Interviewer: The target is the Inhibitor I9 domain of Arabidopsis thaliana subtilisin-like protease SBT3.1: VYIFYLGERKHDDPNLVTQSHLEILKSVLGSEEATNKSMVYSYHHGFSGFAAKLKPAEAEKLKKHPEVIILLENRK

The starting antibody Fv is: VH: EVQLVQSGAEVKKPGSSVKVSCKASGGIFRNYAISWVRQAPGQGLEWMGVIDLLKGDIDYAQKFQGRVTITADESTSTAYMELSSLRSEDTAVYYCARGNEESPRGSFAYWGQGTLVTVSS VL: NFMLTQPHSVSESPGKTVTISCTRSSGSIISSAVQWYQQRPGSAPTTVIYRNNKRPSGVPDRFSGSIDSSSNSASLTISGLKTEDEADYYCQSYDASTGEWVFGGGTKLTVL

Co-folded model of the target and the binder:
Amino acid sequence: VYIFYLGERKHDDPNLVTQSHLEILKSVLGSEEATNKSMVYSYHHGFSGFAAKLKPAEAEKLKKHPEVIILLENRK
Amino acid sequence: EVQLVQSGAEVKKPGSSVKVSCKASGGIFRNYAISWVRQAPGQGLEWMGVIDLLKGDIDYAQKFQGRVTITADESTSTAYMELSSLRSEDTAVYYCARGNEESPRGSFAYWGQGTLVTVSS
Amino acid sequence: NFMLTQPHSVSESPGKTVTISCTRSSGSIISSAVQWYQQRPGSAPTTVIYRNNKRPSGVPDRFSGSIDSSSNSASLTISGLKTEDEADYYCQSYDASTGEWVFGGGTKLTVL
Repeated sequence: VYIFYLGERKHDDPNLVTQSHLEILKSVLGSEEATNKSMVYSYHHGFSGFAAKLKPAEAEKLKKHPEVIILLENRK
Repeated sequence: EVQLVQSGAEVKKPGSSVKVSCKASGGIFRNYAISWVRQAPGQGLEWMGVIDLLKGDIDYAQKFQGRVTITADESTSTAYMELSSLRSEDTAVYYCARGNEESPRGSFAYWGQGTLVTVSS
Repeated sequence: NFMLTQPHSVSESPGKTVTISCTRSSGSIISSAVQWYQQRPGSAPTTVIYRNNKRPSGVPDRFSGSIDSSSNSASLTISGLKTEDEADYYCQSYDASTGEWVFGGGTKLTVL
């Protein structure tokens, strides 16, 4: 499981913040189904971040995303 | 105060190479990604690539893969973009751009003054 | 790969309000932040909006940015138009699938 810290929220609406996390994952994973299975948790109050089950190559691709400030691996 | 100061205009022949410099001041050089963007006469902005010393990567737009090389010298706080096998359609103003503290790789908060590269006969 | 589509030109009178659209062709507009740049003739671009709706220091509050997820678009709104606002405006977003930054085609704003 990988944890992504994205900093300040882009939207005041927490639902839009969570939707943005799902769309970020979908841009790498390619489908809504894969995205829903990958998402573990969405931090949408106060700050923006999420936890997801990803292959190492997928996590490295997301690390390059300009909004990703910190990437941490939570060992299983 | 953040400033990006680029090297001067260049006139090049087809088939040659050009190397443009971008000296950055303000903040810690390695903490901010430097992107290169070009603009042909009367045209829009086109992203070429990025160097990000903090995240440890260099990425190029697919269009320029194989012709562009982006490097940096931390001791002089200077990024470089070299474009090889120049053609007349490479005539453009070349800009460097840097993020800010909130978005170090992202928002292109600061821009260099631009470097005109003319490729002719 | 996606494109960001902007109108080629817009015009409006001083004191009025103009909105410049930026529509993403595939994938969601909310998957990455949208920036807006102003470029006056003969000058380097400057940032007027970053992270969808934030203004850098020194950019007047008559510039605002917004996102409409239902139309998959971003908008730059300039109220109280001044002749100094006459410029080219570019939107920009990130394509996470390719690792590339994408610029819109640009919009020429004329203030008549």

All structures and binding changes here are computed predictions, not laboratory measurements.

Numbering each chain sequentially, the first trial is VL Tyr94 to Val. What happens?

Designer: It ranks far worse than the start. The tyrosine lies against target His65 and Pro66, whereas valine yields no reliable model of the complex. A small branched side chain probably cannot replace the ring's broad surface.

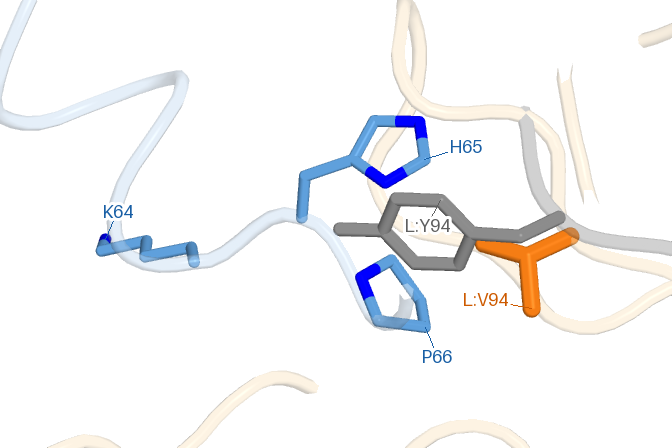
VL Tyr94 to Val, with the old side chain gray, the new orange, and target Lys64, His65 and Pro66 blue. Only one of the repeated predictions is pictured each time, with dashes for its possible hydrogen bonds; the description keeps to bonds found in a majority of the models.

Interviewer: And VL Tyr94 to Leu, with VL Ser28 to Asn?

Designer: Predicted binding is again far weaker. The serine originally touches target Glu23, but this variant cannot be placed confidently. Losing the aromatic ring is a plausible cause, though neither replacement is isolated.

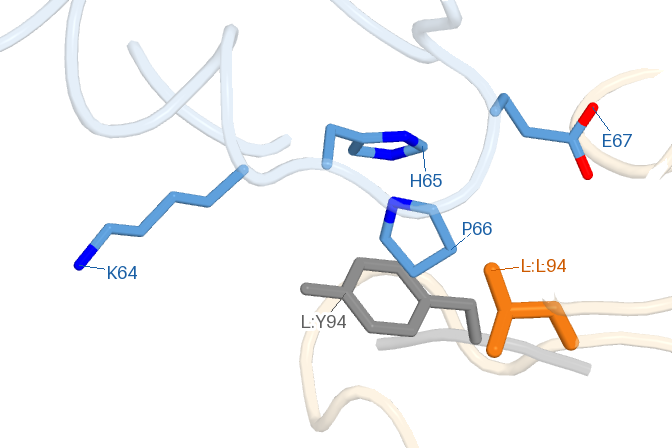
VL Tyr94 to Leu, near target His65 and Pro66.

Interviewer: What about VL Ile30 to Thr?

Designer: It ranks worse. Isoleucine covers Gln19, Ser20 and Glu23 on a target helix, while the smaller threonine only grazes Glu23. VH Arg105 also loses target Pro66, and VL Ser97 its backbone hydrogen bond to target Lys61.

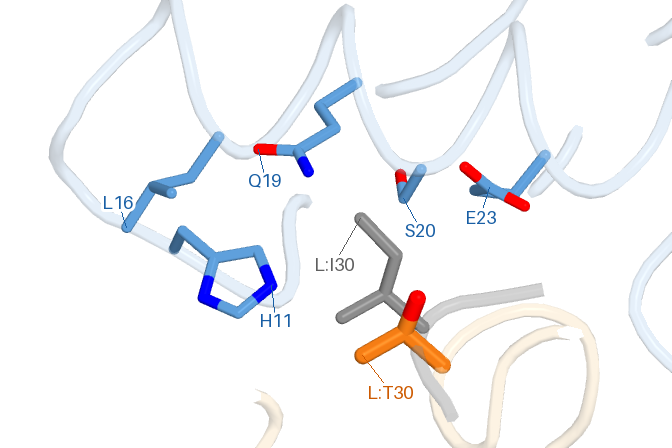
VL Ile30 to Thr, beside target Gln19, Ser20 and Glu23.

Interviewer: How does VL Ser31 to Tyr fare?

Designer: Predicted binding weakens. Tyrosine keeps serine's contact with target Glu23 but loses the backbone hydrogen bond to target His65. VL Ile30 trades target Ser20 and Glu23 for His11 and Leu16, suggesting that the bulky ring displaces CDR-L1.

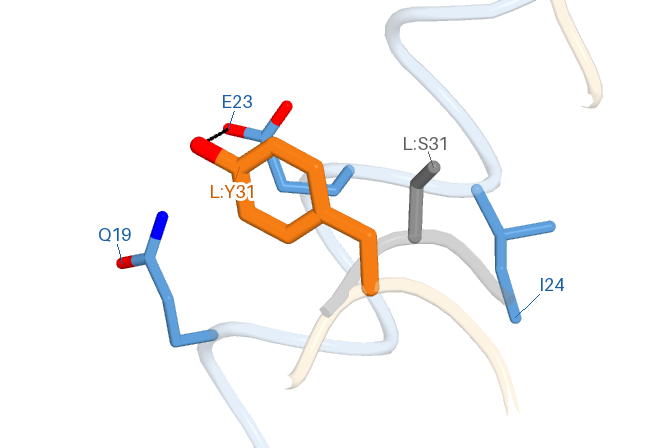
VL Ser31 to Tyr, with target Gln19, Glu23 and Ile24.

Interviewer: And VL Ile30 to Glu?

Designer: The ranking is about unchanged, so the start remains the incumbent. Of isoleucine's partners, glutamate retains only target Glu23, while VL Ala96 gains target Ser27. Given threonine's result, side-chain length may matter more here than hydrophobicity.

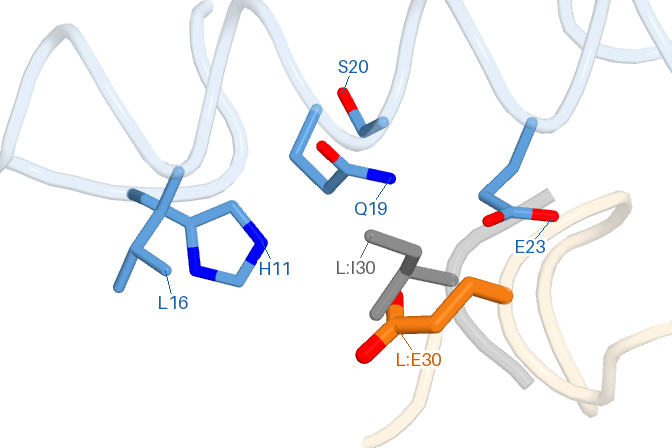
VL Ile30 to Glu, beside target Gln19, Ser20 and Glu23.

Interviewer: What does VL Ser31 to Gln do?

Designer: It ranks better and becomes the incumbent. Glutamine preserves the contact with target Glu23 and the backbone bond to His65, and also reaches target Ile24 and Ser27. Long but flexible, it apparently fits along the helix where tyrosine cannot.

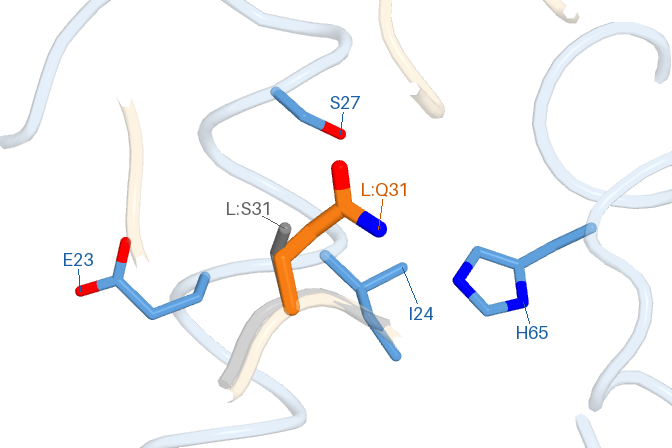
VL Ser31 to Gln, with target Glu23, Ile24, Ser27 and His65.

Interviewer: Next door, what about VL Ser32 to Asn?

Designer: That ranks far worse, with no dependable binding arrangement. Serine sits just within reach of target Lys10, His65 and Glu67, so there may be little room for a larger group.

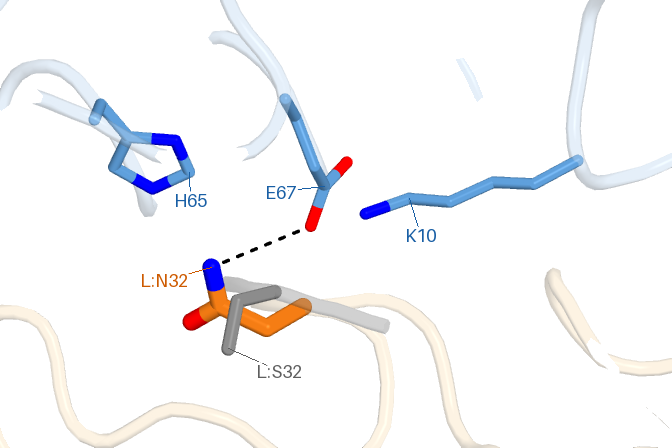
VL Ser32 to Asn, among target Lys10, His65 and Glu67.

Interviewer: And VL Lys54 to Tyr?

Designer: Predicted binding is weaker. Lysine's salt bridge with target Glu8 gives way to a hydrogen bond. That acidic side chain seems to prefer a positive partner at this position.

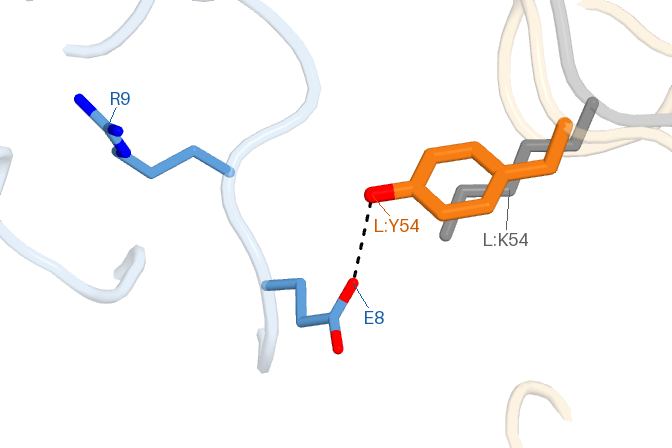
VL Lys54 to Tyr, near target Glu8 and Arg9.

Interviewer: What comes of reverting VL Gln31 to Ser, alongside VL Trp101 to Tyr?

Designer: The pair ranks worse. Tyrosine meets target Pro66 as tryptophan does, but serine gives up target Ile24 and Ser27. Undoing the earlier gain probably contributes, leaving tyrosine's own effect unclear.

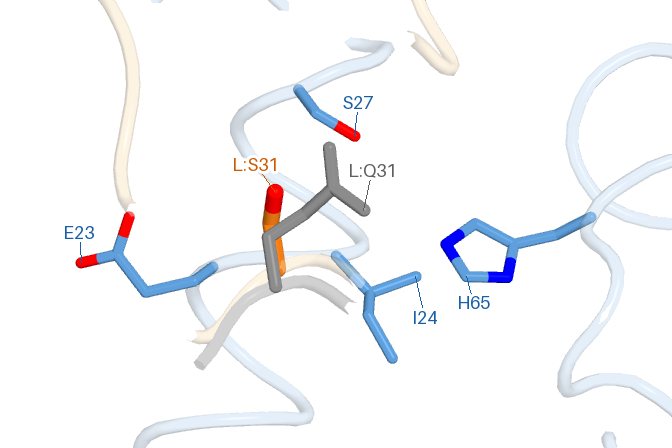
VL Gln31 to Ser, with target Glu23, Ile24, Ser27 and His65.

Interviewer: How about VL Ser28 to Tyr plus VL Arg51 to Tyr?

Designer: Together they weaken predicted binding. VL position 28 still touches target Glu23. VL Tyr51 rests against target Lys10 and Glu67 but lacks arginine's hydrogen bond to the Glu8 backbone, and VL Ile30 loses a backbone bond to target Lys10. The added packing may not repay those losses.

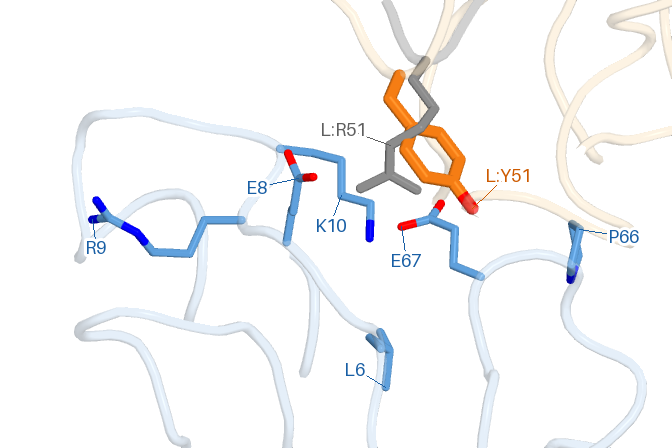
VL Arg51 to Tyr, near target Glu8, Lys10 and Glu67.

Interviewer: And VL Asn52 to Asp with VL Ala96 to Tyr?

Designer: This trial ranks far worse and gives no trustworthy complex. In the incumbent, the asparagine skims target Lys10 and His11, and the alanine skims target Ser27, Val28, Lys61 and His65. The new charge, the new bulk or both could be responsible.

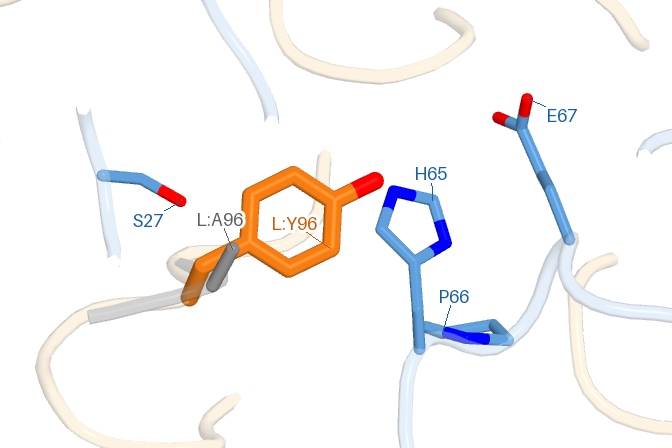
VL Ala96 to Tyr, near target Ser27 and His65.

Interviewer: What about VL Ser28 to Leu with VL Asn52 to Gln?

Designer: The design ranks worse. Leucine retains target Glu23, and glutamine makes fuller contact with target Lys10 and His11. However, backbone hydrogen bonds disappear between VL Ile30 and target Lys10, and between VL Gln31 and target His65, which may outweigh that gain.

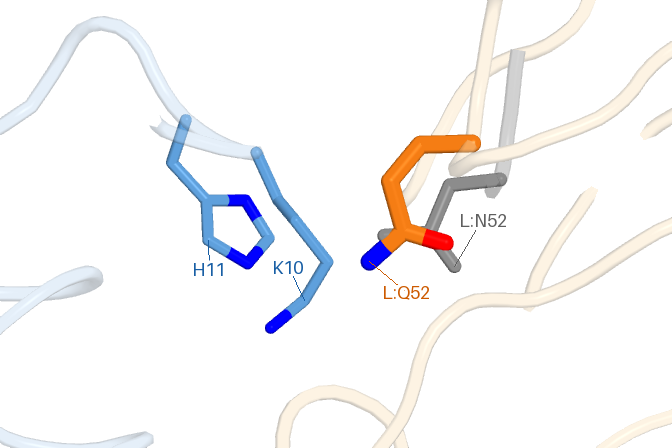
VL Asn52 to Gln, beside target Lys10 and His11.

Interviewer: How does VH Asp57 to Tyr fare?

Designer: Predicted binding is stronger, and the replacement joins VL Gln31 in the incumbent. Aspartate simply touches target Lys64, whereas tyrosine also hydrogen-bonds to its backbone. A ring suits lysine's long hydrocarbon stem, and the combination apparently offsets VH Lys55 losing its bond to the target His65 backbone.

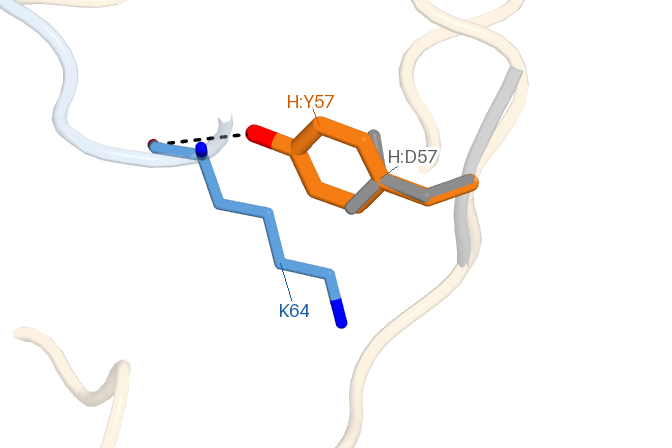
VH Asp57 to Tyr, beside target Lys64.

Interviewer: And VH Gly106 to Met with VL Ser28 to His?

Designer: They rank worse than the incumbent. Methionine engages target Pro66 and Glu67, where glycine hardly reaches Pro66. Histidine keeps target Glu23 and adds a hydrogen bond to target Gln19. These added contacts don't explain the decline.

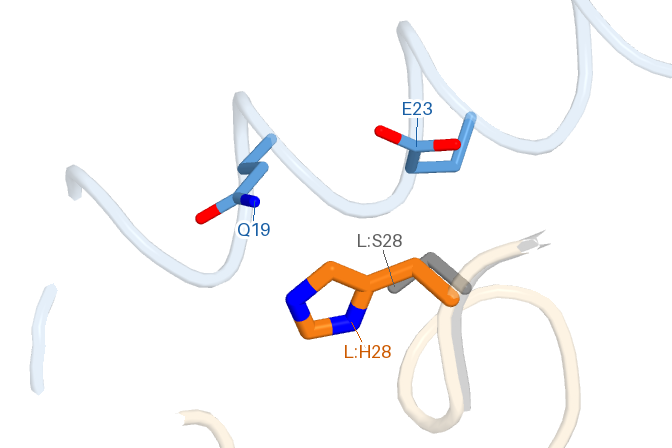
VL Ser28 to His, with target Gln19 and Glu23.

Interviewer: What happens with VL Arg51 to His and VL Trp101 to Phe?

Designer: The pair ranks better, and both are kept. Histidine hydrogen-bonds to target Glu8, whose backbone is arginine's partner, and leans against target Lys10. Phenylalanine maintains tryptophan's contact with target Pro66. VL Asn52 gains a bond to the target Lys10 backbone and framework VL Ile67 meets target His11, although VL Ile30 loses its bond to target Lys10 and VL Gln31 leaves target Ile24. Neither replacement can be credited alone.

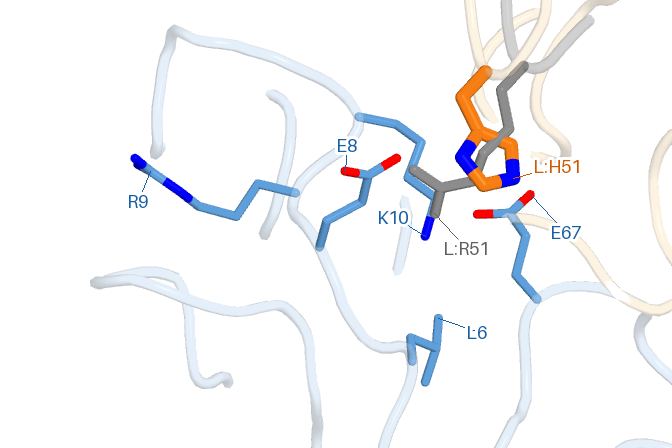
VL Arg51 to His, near target Glu8, Lys10 and Glu67.

Interviewer: And VH Asp59 to Gly with VL Ser97 to Asn?

Designer: Weaker binding is predicted. Asparagine keeps the backbone bond to target Lys61 and adds contact with target Ser27, but glycine abandons the salt bridge with target Lys64. That lost charge pair is the likelier cause, though it is not isolated.

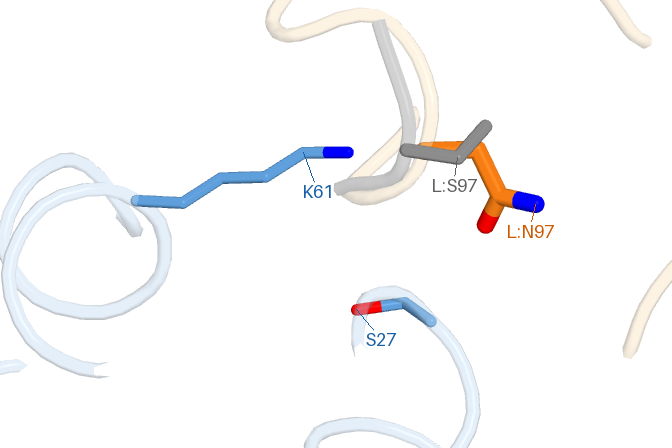
VL Ser97 to Asn, with target Ser27 and Lys61.

Interviewer: Which design ranks best overall?

Designer: The one carrying VH Asp57 to Tyr, VL Ser31 to Gln, VL Arg51 to His and VL Trp101 to Phe. It ranks far better than the start, with a confidently predicted interface: VH: EVQLVQSGAEVKKPGSSVKVSCKASGGIFRNYAISWVRQAPGQGLEWMGVIDLLKGYIDYAQKFQGRVTITADESTSTAYMELSSLRSEDTAVYYCARGNEESPRGSFAYWGQGTLVTVSS VL: NFMLTQPHSVSESPGKTVTISCTRSSGSIIQSAVQWYQQRPGSAPTTVIYHNNKRPSGVPDRFSGSIDSSSNSASLTISGLKTEDEADYYCQSYDASTGEFVFGGGTKLTVL

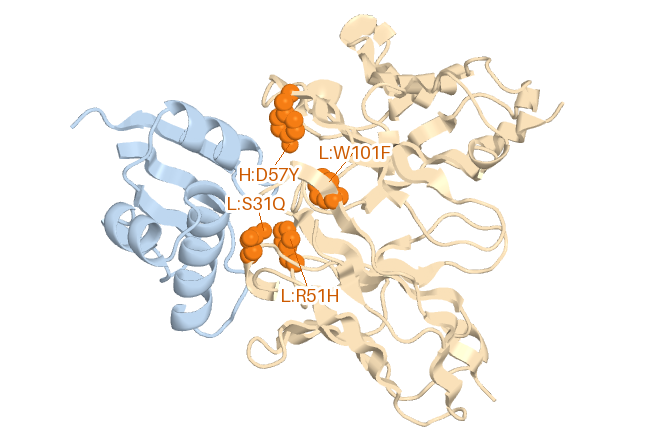
The final complex, with the target pale blue, the binder pale orange and side chains that differ from the start as orange spheres.

Interviewer: What does this target want from a binder?

Designer: The predictions favor a close hold on target Lys63 through Val68. Aromatic rings at VL 94 and VL 101 meet target Pro66, while VH Tyr57 and acidic VH Asp59 share target Lys64. VH Lys55 hydrogen-bonds to this stretch's backbone, and the backbones of VL Gln31 and VL Ala33 bond to target His65 and Glu67.

Along the helix bearing target Glu23, they favor a flexible glutamine at VL 31 and more reach than threonine offers at VL 30. Near target Glu8 and Lys10, they favor lysine at VL 54 and histidine at VL 51, the latter seen only together with VL Phe101.

They disfavor aliphatic replacements at VL 94, asparagine in place of the small VL Ser32, tyrosine at VL 31 or VL 54, and probably removing the acid at VH 59. Extra contacts alone are a poor guide, since several designs gain them and still rank worse, often while losing backbone hydrogen bonds.